Target, the galactose-specific lectin nattectin-like from Syngnathidae: MKHYAFLWTDGSQFDFDAPFFDDNFNITGACIKINSDRNGCPKGWTQFNSRCFLYQDEERQFADAESICNILHGNLASVHSALEYAVVLELVRASSDSDGDVWLGLHEAIEDGNFMWTDGTEVDFTAFNGDDDPGDCIELEFSDGLWDNDNCYDTNRFVCARDAECDY

Starting design, a 78-residue minibinder: MLVEISTIKKNGIVIVSFLFEEDGKYRIEDVALENGKVRMYAEEEFPEITSEKEAIKVNYQSRDEFAKEFAEVLKKLQ

Co-folded model of the target and the binder:
């Protein structure tokens, strides 16, 4: 059974099943507000839920890219769902003038096989292409949108992420 | 585990379709973005599919179907 969710322009959501497409279907689902009209991200950042993303069109080694994101009050981007990754992937593809690969905040530099986000959040989503290639830092491959290992000293463009500001 | 990503882009609308495999079972998530914002998503499991090659074909079909479904939802809501 296919389950659908639609997001209104104000960020509220309703869920429905395939029968929605029947001729007699009416929209009666409950609207569940996921986000208010709050603008919690700095100007030029892309918001998804409580997180903000910024594409950087400069090639940097992994550690330098992380340092730049830290100056911007964030980290190299972590990804925690397909929905979030769709936003990040479109940000990269819409923003890039090149087919270059892009640093995410994932690495195994401390212990081989033990993946960690630089922002310290749980590794609960991955998009690897299935091969275990050499290199300790993880890049988004522009061509297919899957993740691959790369040498942490290679230079790539990158995505920063930070938390959206909340009202008290 | 993510197996495949397929994308279609038209008039500021982007559909991204993700194919996942876990324990020999396939699952697809479709996402519709309008101007970089998530507007619709769906998920479906395919317990009858047992080959990755078949699953990838279904992923591309789901993406194309979802694009039509998104357009239909917008019409019904307008």
């Amino acid at each position: 059974m296919k389950h659908y969710a639609f997001l209104w322009t104000d960020g509220s959501q309703f869920d429905f099943d395939a029968p929605f497409f029947d001729d007699n279907f009416n929209i009666t689902g409950a609207c569940i507000k996921i986000n208010s009209d709050r603008n919690g991200c700095p100007k030029g950042w892309t918001q998804f839920n409580s997180r903000c993303f910024l594409y950087q069109d400069e090639e940097r080694q992994f550690a330098d890219a992380e340092s730049i994101c830290n100056i911007l009050h964030g980290n190299l981007a972590s990804v925690h769902s397909a929905l979030e990754y769709a936003v990040v992937l479109e940000l990269v593809r819409a923003s890039s003038d090149s087919d270059g690969d892009v640093w995410l905040g994932l690495h195994e530099a401390i212990e081989d096989g033990n993946f960690m986000w630089t922002d310290g959040t749980e590794v609960d989503f991955t998009a690897f292409n299935g091969d275990d290639d050499p290199g300790d830092c993880i890049e988004l491959e522009f061509s297919d949108g899957l993740w691959d290992n790369d040498n942490c000293y290679d230079t790539n463009r990158f995505v920063c992420a930070r938390d959206a500001e909340c009202d008290y | 585990m993510l197996v495949e990503i397929s994308t279609i882009k038209k008039n500021g609308i982007v559909i991204v379709s993700f194919l996942f495999e876990e324990d020999g079972k396939y699952r697809i998530e479709d996402v519709a973005l309008e101007n970089g914002k998530v507007r619709m998503y769906a998920e479906e499991e395919f317990p009858e599919i047992t080959s990755e090659k078949e699953a990838i074909k279904v992923n591309y079909q789901s993406r194309d179907e979802f694009a039509k479904e998104f357009a239909e939802v917008l019409k019904k809501l307008q």

The binder's sheet lay across a target helix (Ala82 through Arg93) and reached the loops around Ala127 and Leu146. Its fourth strand paired backbone to backbone with the target's His3 to Leu7 strand, with the binder's helix alongside. All structures here were computed, and the effects on binding were predicted from them rather than measured.

The first variant combined Val14Tyr and Glu43Met. Val14, on strand 2, rested against target Glu90, and Glu43, on strand 4, shared a backbone hydrogen bond with target His3. It ranked worse than the starting design, which remained the parent (the best design so far). The variant could not be placed reliably, leaving the cause unclear.

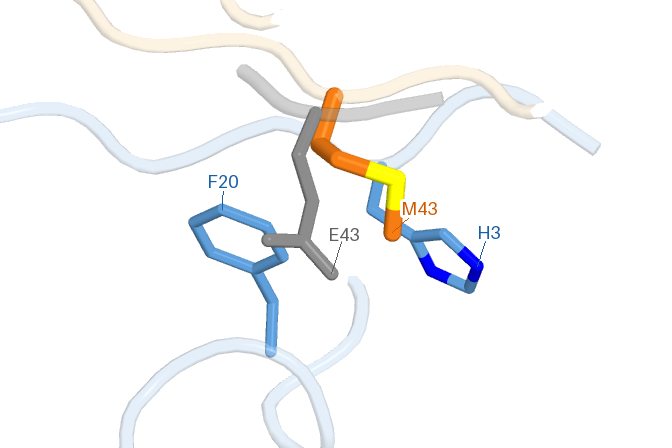
Glu43Met near target His3 and Phe20, with the old side chain gray, the new one orange and target residues blue. Throughout, dashed lines are the polar contacts of just the one model drawn; the text follows the consensus of the predictions, so the two can differ.

Glu44Pro replaced a strand 4 residue that leaned on target Lys2. The calculation strongly disfavored it and gave no dependable pose. Proline lacks a backbone NH and restricts backbone angles, so it may have distorted the strand that pairs with the target.

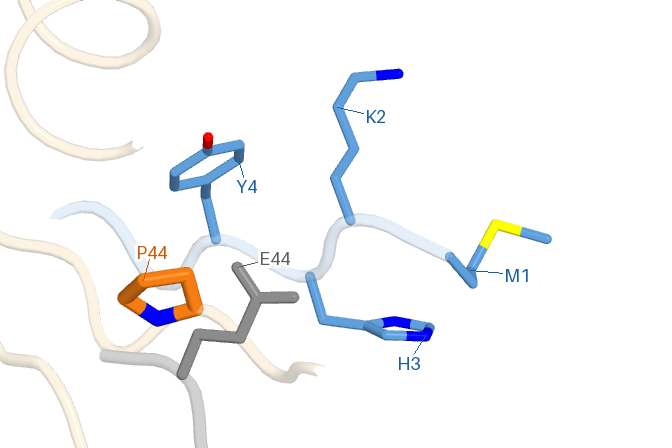
Glu44Pro beside target Met1, Lys2, His3 and Tyr4.

Leu2Val shortened a strand 1 side chain that touched target Ala127 and Leu146. The modelled interaction got much stronger, and this variant became the parent. Val2 kept Ala127 and exchanged Leu146 for Phe125. A compact, beta-branched residue probably sat more comfortably against that loop while also suiting the strand.

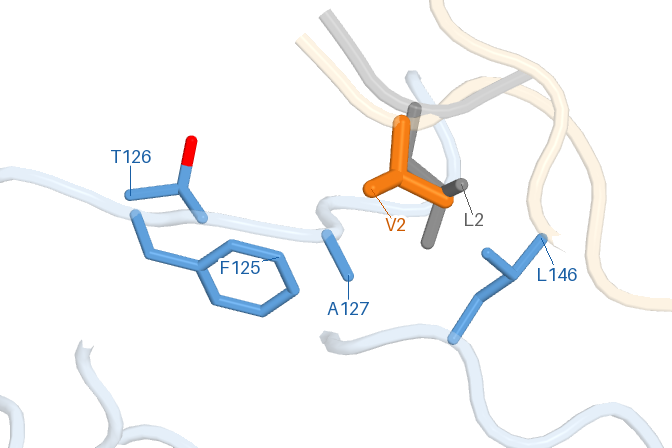
Leu2Val among target Phe125, Thr126, Ala127 and Leu146.

Ile5Val trimmed a methyl group from a strand 1 residue nestled against target Tyr85, Gly145 and Leu146. It ranked far worse than the parent. Val5 retained only Leu146, suggesting that it was too short to span this hydrophobic patch.

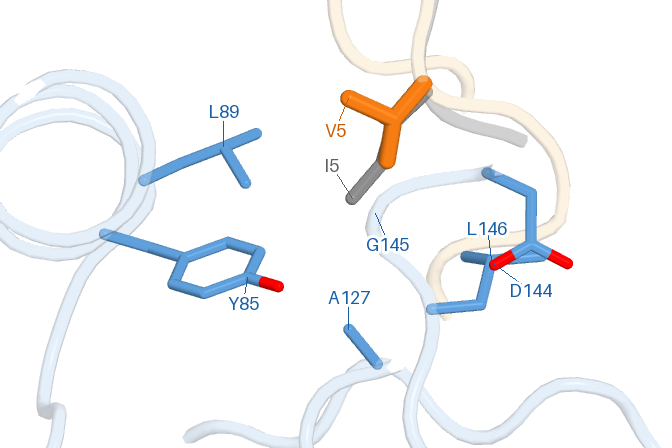
Ile5Val facing target Tyr85, Leu89, Gly145 and Leu146.

Ile5Ser put a small polar residue where isoleucine met those same target residues. This was predicted to diminish binding sharply. No convincing pose emerged, but serine would be expected to leave the nonpolar patch largely uncovered.

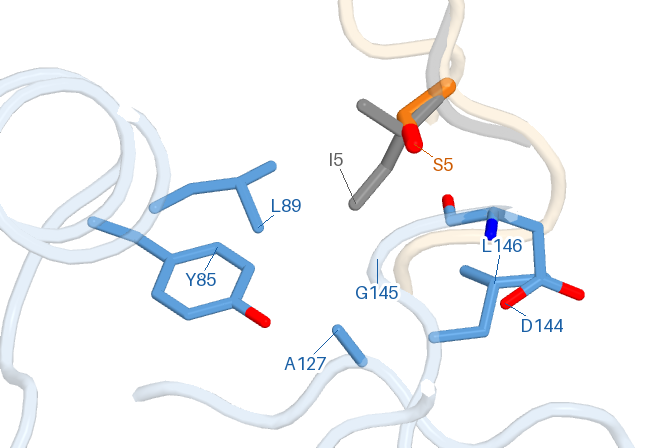
Ile5Ser laid onto the parent's pose, near target Tyr85, Leu89, Gly145 and Leu146.

Glu45Asp altered a strand 4 residue with no persistent target contact. The ranking hardly moved, and the parent was kept. Asp45 also stayed clear of the target, which likely explains why a shorter side chain of the same charge mattered so little.

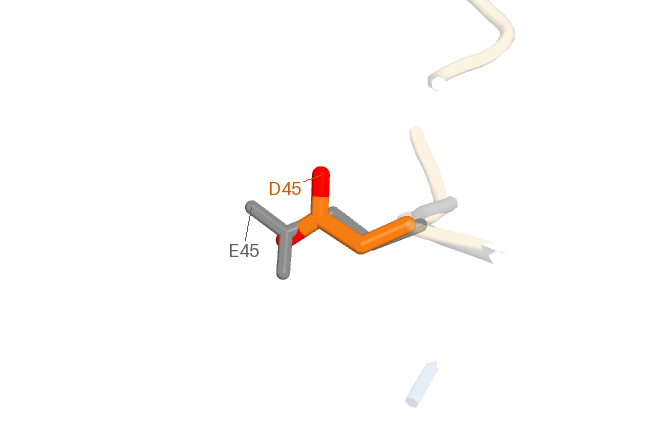
Glu45Asp, with no target residue near enough to draw.

Val73Ile and Leu77Ile came together in the binder's helix, where Val73 touched target Phe6 and Leu77 touched target Trp8. The pair performed about as well as the parent in silico and was not carried forward. Ile73 still met Phe6 while Ile77 lost Trp8, hinting that the contact at the helix end was dispensable.

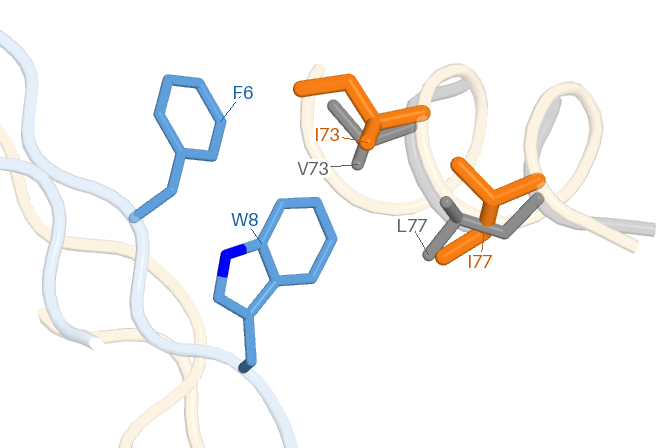
Val73Ile and Leu77Ile with target Phe6 and Trp8.

On strand 3, Val31Trp was paired with Leu33Ile. Val31 had rested on target Leu83 and Ala86, and Leu33 on target Ala86 and Val87. The variant underperformed badly in silico and had no trustworthy pose. Tryptophan may have been too bulky for the space between sheet and helix, though its effect was not isolated.

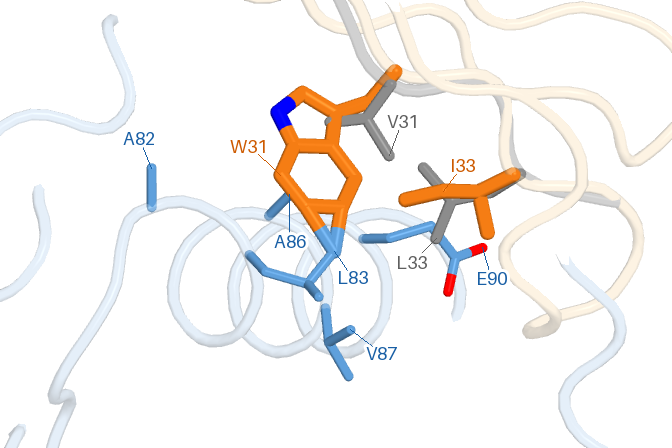
Val31Trp and Leu33Ile over target Leu83, Ala86 and Val87.

Ile5Trp and Met40Phe introduced aromatic rings at separate sites. Ile5 had covered target Tyr85, Gly145 and Leu146, while Met40, on strand 4, lay against target Tyr4 and Phe6. The modelled interaction got much weaker. With no reliable placement to inspect, crowding by either ring is only a plausible explanation.

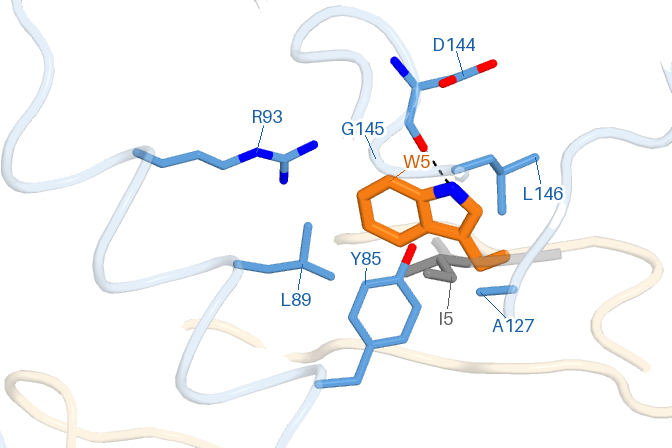
Ile5Trp near target Tyr85, Leu89, Arg93 and Leu146.

Ile5Met offered a longer, unbranched chain to the target's Tyr85, Gly145 and Leu146 patch. It was heavily disfavored by the calculation. Met5 kept Tyr85 and Gly145 and reached target Leu89, but lost Leu146. Elsewhere, binder Glu44 picked up target Met1, and binder Phe66 left target Tyr4. Hydrophobicity alone was apparently insufficient, and isoleucine's shape probably mattered too.

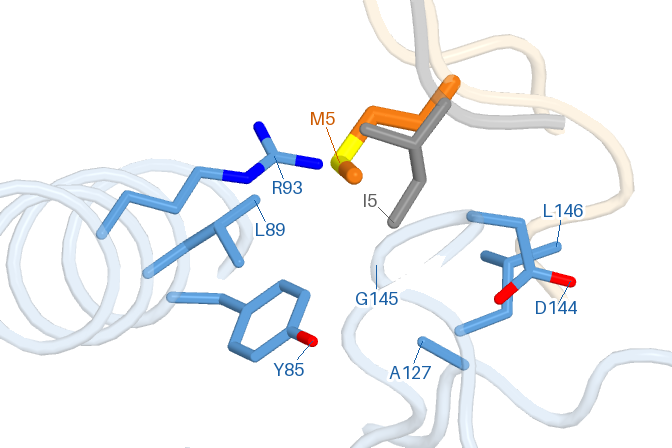
Ile5Met among target Tyr85, Leu89, Gly145 and Leu146.

Glu4Asp and Glu34Leu changed the rim of the interface, where Glu4 on strand 1 grazed target Leu146 and Glu34 on strand 3 grazed target Thr9. Together they were predicted to boost binding, and both joined Leu2Val in the new parent. Asp4 still only brushed Leu146, and Leu34 had no lasting contact. Binder Ile5 gained target Leu89, while binder Val14 eased away from target Glu90. The replaced residues' own contacts did not explain the gain, which may have come from a small shift in how the sheet sat.

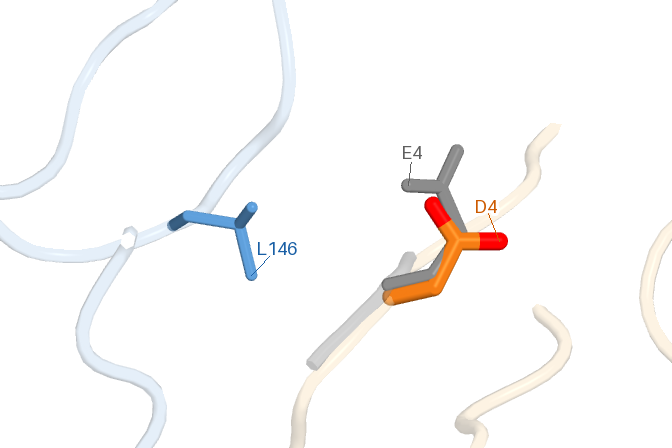
Glu4Asp next to target Leu146.

Val31Leu came with Lys37Glu. Val31 had contacted target Leu83 and Ala86, and Lys37, on strand 4, just reached target Thr9. This variant ranked far below the parent. Glu37 hydrogen-bonded to Thr9, but Leu31 lost Ala86. Binder Val16 also lost Ala86, Ile5 lost target Leu89, and Val2 lost a backbone hydrogen bond that it made to target Thr126 in the parent. New contacts from binder Val14 and Glu44 to target Glu90 and Met1, respectively, did not compensate. Like tryptophan, leucine at position 31 may have propped the sheet off the helix, although neither was tested alone.

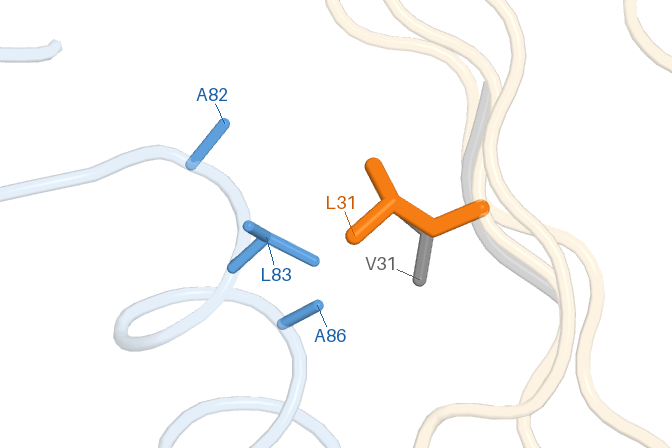
Val31Leu against target Ala82, Leu83 and Ala86.

Asp30Trp and Glu69Met removed negative charges near target Lys2. Asp30, on strand 3, only skimmed it, whereas Glu69, in the helix, formed a salt bridge with it and both hydrogen-bonded to and rested against target Tyr4. Predicted binding fell steeply. Trp30 made no stable contact, and Met69 kept only the packing with Tyr4. On strand 4, Met40, Tyr41 and Ala42 lost packing against target Tyr4, Ala5 and Lys2, respectively. Glu69's polar bonds may have steadied the target's N-terminal segment, though the tryptophan could share the blame.

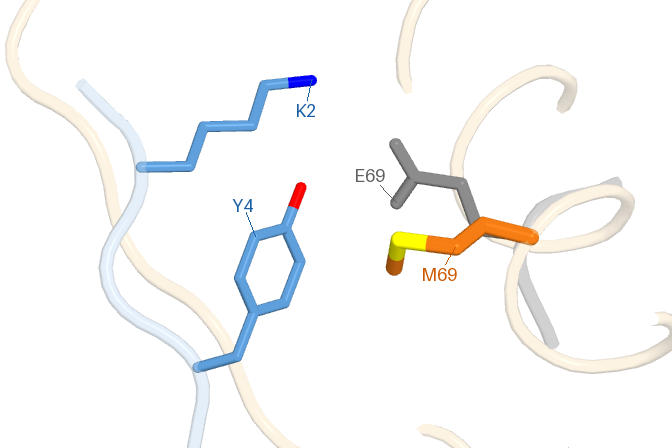
Glu69Met with target Lys2 and Tyr4.

Val2Ile and Lys9His both fell on strand 1. Val2 sat against target Phe125 and Ala127 with a backbone hydrogen bond to Thr126, and Lys9 formed a salt bridge with target Glu90. The variant underperformed the parent in silico. Ile2 kept the packing without the hydrogen bond, His9 did not engage the target, and binder Thr7 lost its bond to target Arg93. Binder Val14 and Phe18 did gain target Glu90 and Leu89, respectively. Either extra bulk at position 2 or the shorter, mostly neutral histidine could account for the decline.

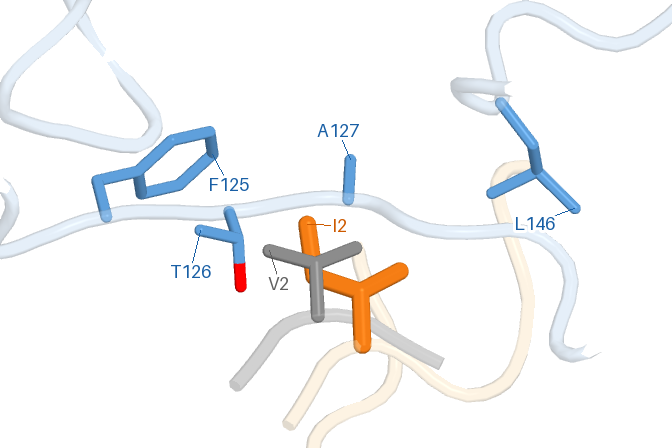
Val2Ile beside target Phe125, Thr126, Ala127 and Leu146.

Phe18Tyr was combined with Glu29Gln. Phe18, on strand 2, lay over target Ala82, Tyr85 and Ala86, and Glu29, on strand 3, touched Ala82. The calculation disfavored the pair by a wide margin. Tyr18 kept the ring's contacts and added hydrogen bonds to the backbone of Ala82 and Ala86, while Gln29 only brushed target Ala82 and Leu83. Binder Ile5, Phe20 and Val38 lost target Leu89, Ala82 and Phe48, respectively. A helix backbone already satisfies most of its own hydrogen bonding, so burying a hydroxyl there may have cost more than it returned. Gln29 may also have contributed.

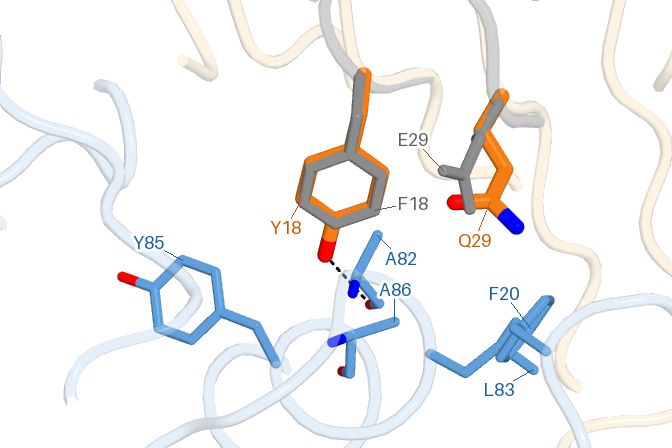
Phe18Tyr and Glu29Gln near target Ala82, Leu83, Tyr85 and Ala86.

Ile5Ser and Phe18Ala shrank neighboring side chains. Ile5 had touched target Tyr85, Leu89, Gly145 and Leu146, and Phe18 had touched target Ala82, Tyr85 and Ala86. The modelled interaction became far weaker, with no credible pose. Lost hydrophobic cover around Tyr85 was the likely cause, but Ile5Ser was already very costly alone, so the alanine's share is unknown.

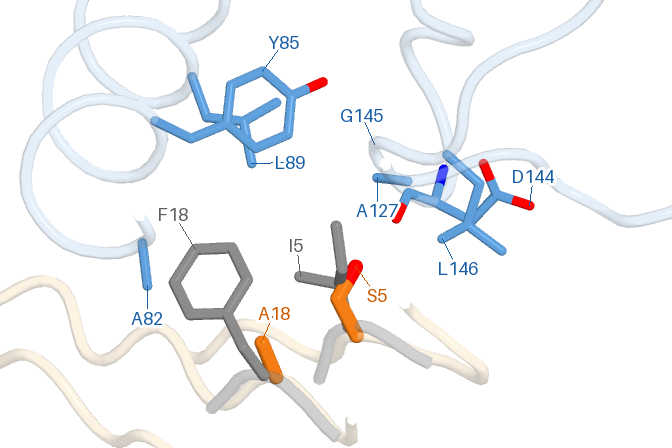
Ile5Ser and Phe18Ala laid onto the parent's pose, near target Ala82, Tyr85, Leu89 and Leu146.

Val14Ser placed a hydroxyl on strand 2, where valine now made only glancing contact with target Glu90. It ranked about level with the parent and was not kept. Ser14 hydrogen-bonded to Glu90, but that bond probably did little more than replace one to water.

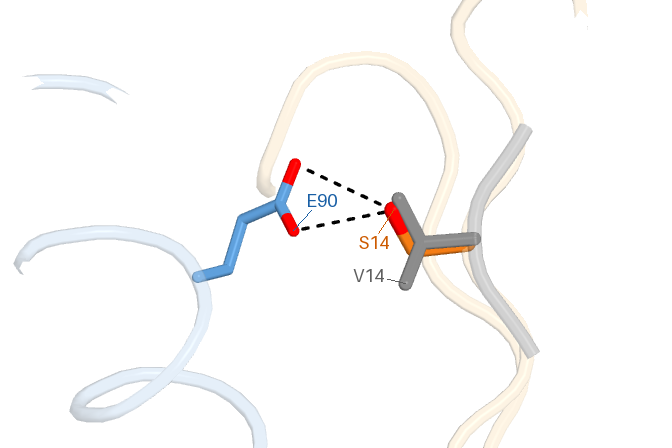
Val14Ser next to target Glu90.

The best design overall carried Leu2Val, Glu4Asp and Glu34Leu, and ranked far better than the start, with a confidently predicted interface: MVVDISTIKKNGIVIVSFLFEEDGKYRIEDVALLNGKVRMYAEEEFPEITSEKEAIKVNYQSRDEFAKEFAEVLKKLQ

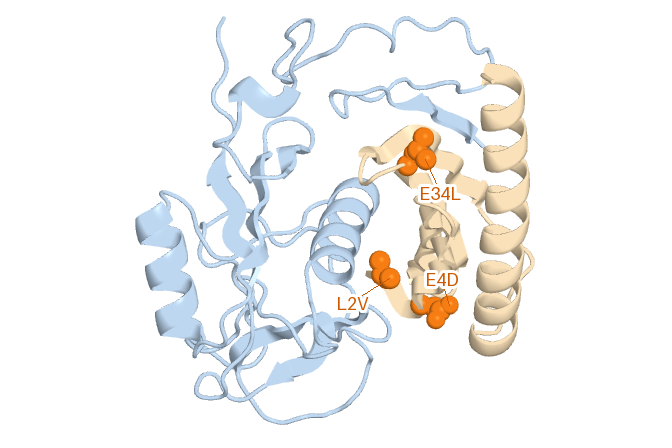
The whole final complex, with the target pale blue, the binder pale orange and side chains that differ from the start as orange spheres.

For this target, the predictions favored a closely fitted hydrophobic sheet face over the helix and adjoining loops. The clearest preferences were compact valine at binder position 2, against target Phe125 and Ala127, and isoleucine at position 5, between target Tyr85, Leu89, Gly145 and Leu146. Paired replacements suggested, less firmly, keeping phenylalanine at 18, a small hydrophobic residue at 31, and Lys9 and Glu69 opposite target Glu90 and Lys2. Binder Arg39, Tyr41 and Glu43 supplied the backbone pairing with target Leu7, Ala5 and His3, while positions 14, 45, 73 and 77 tolerated modest changes. The calculations argued against proline in the pairing strand and against smaller, polar or unbranched side chains at position 5. More tentatively, they also disfavored added bulk or buried polar groups over target Ala82 and Ala86.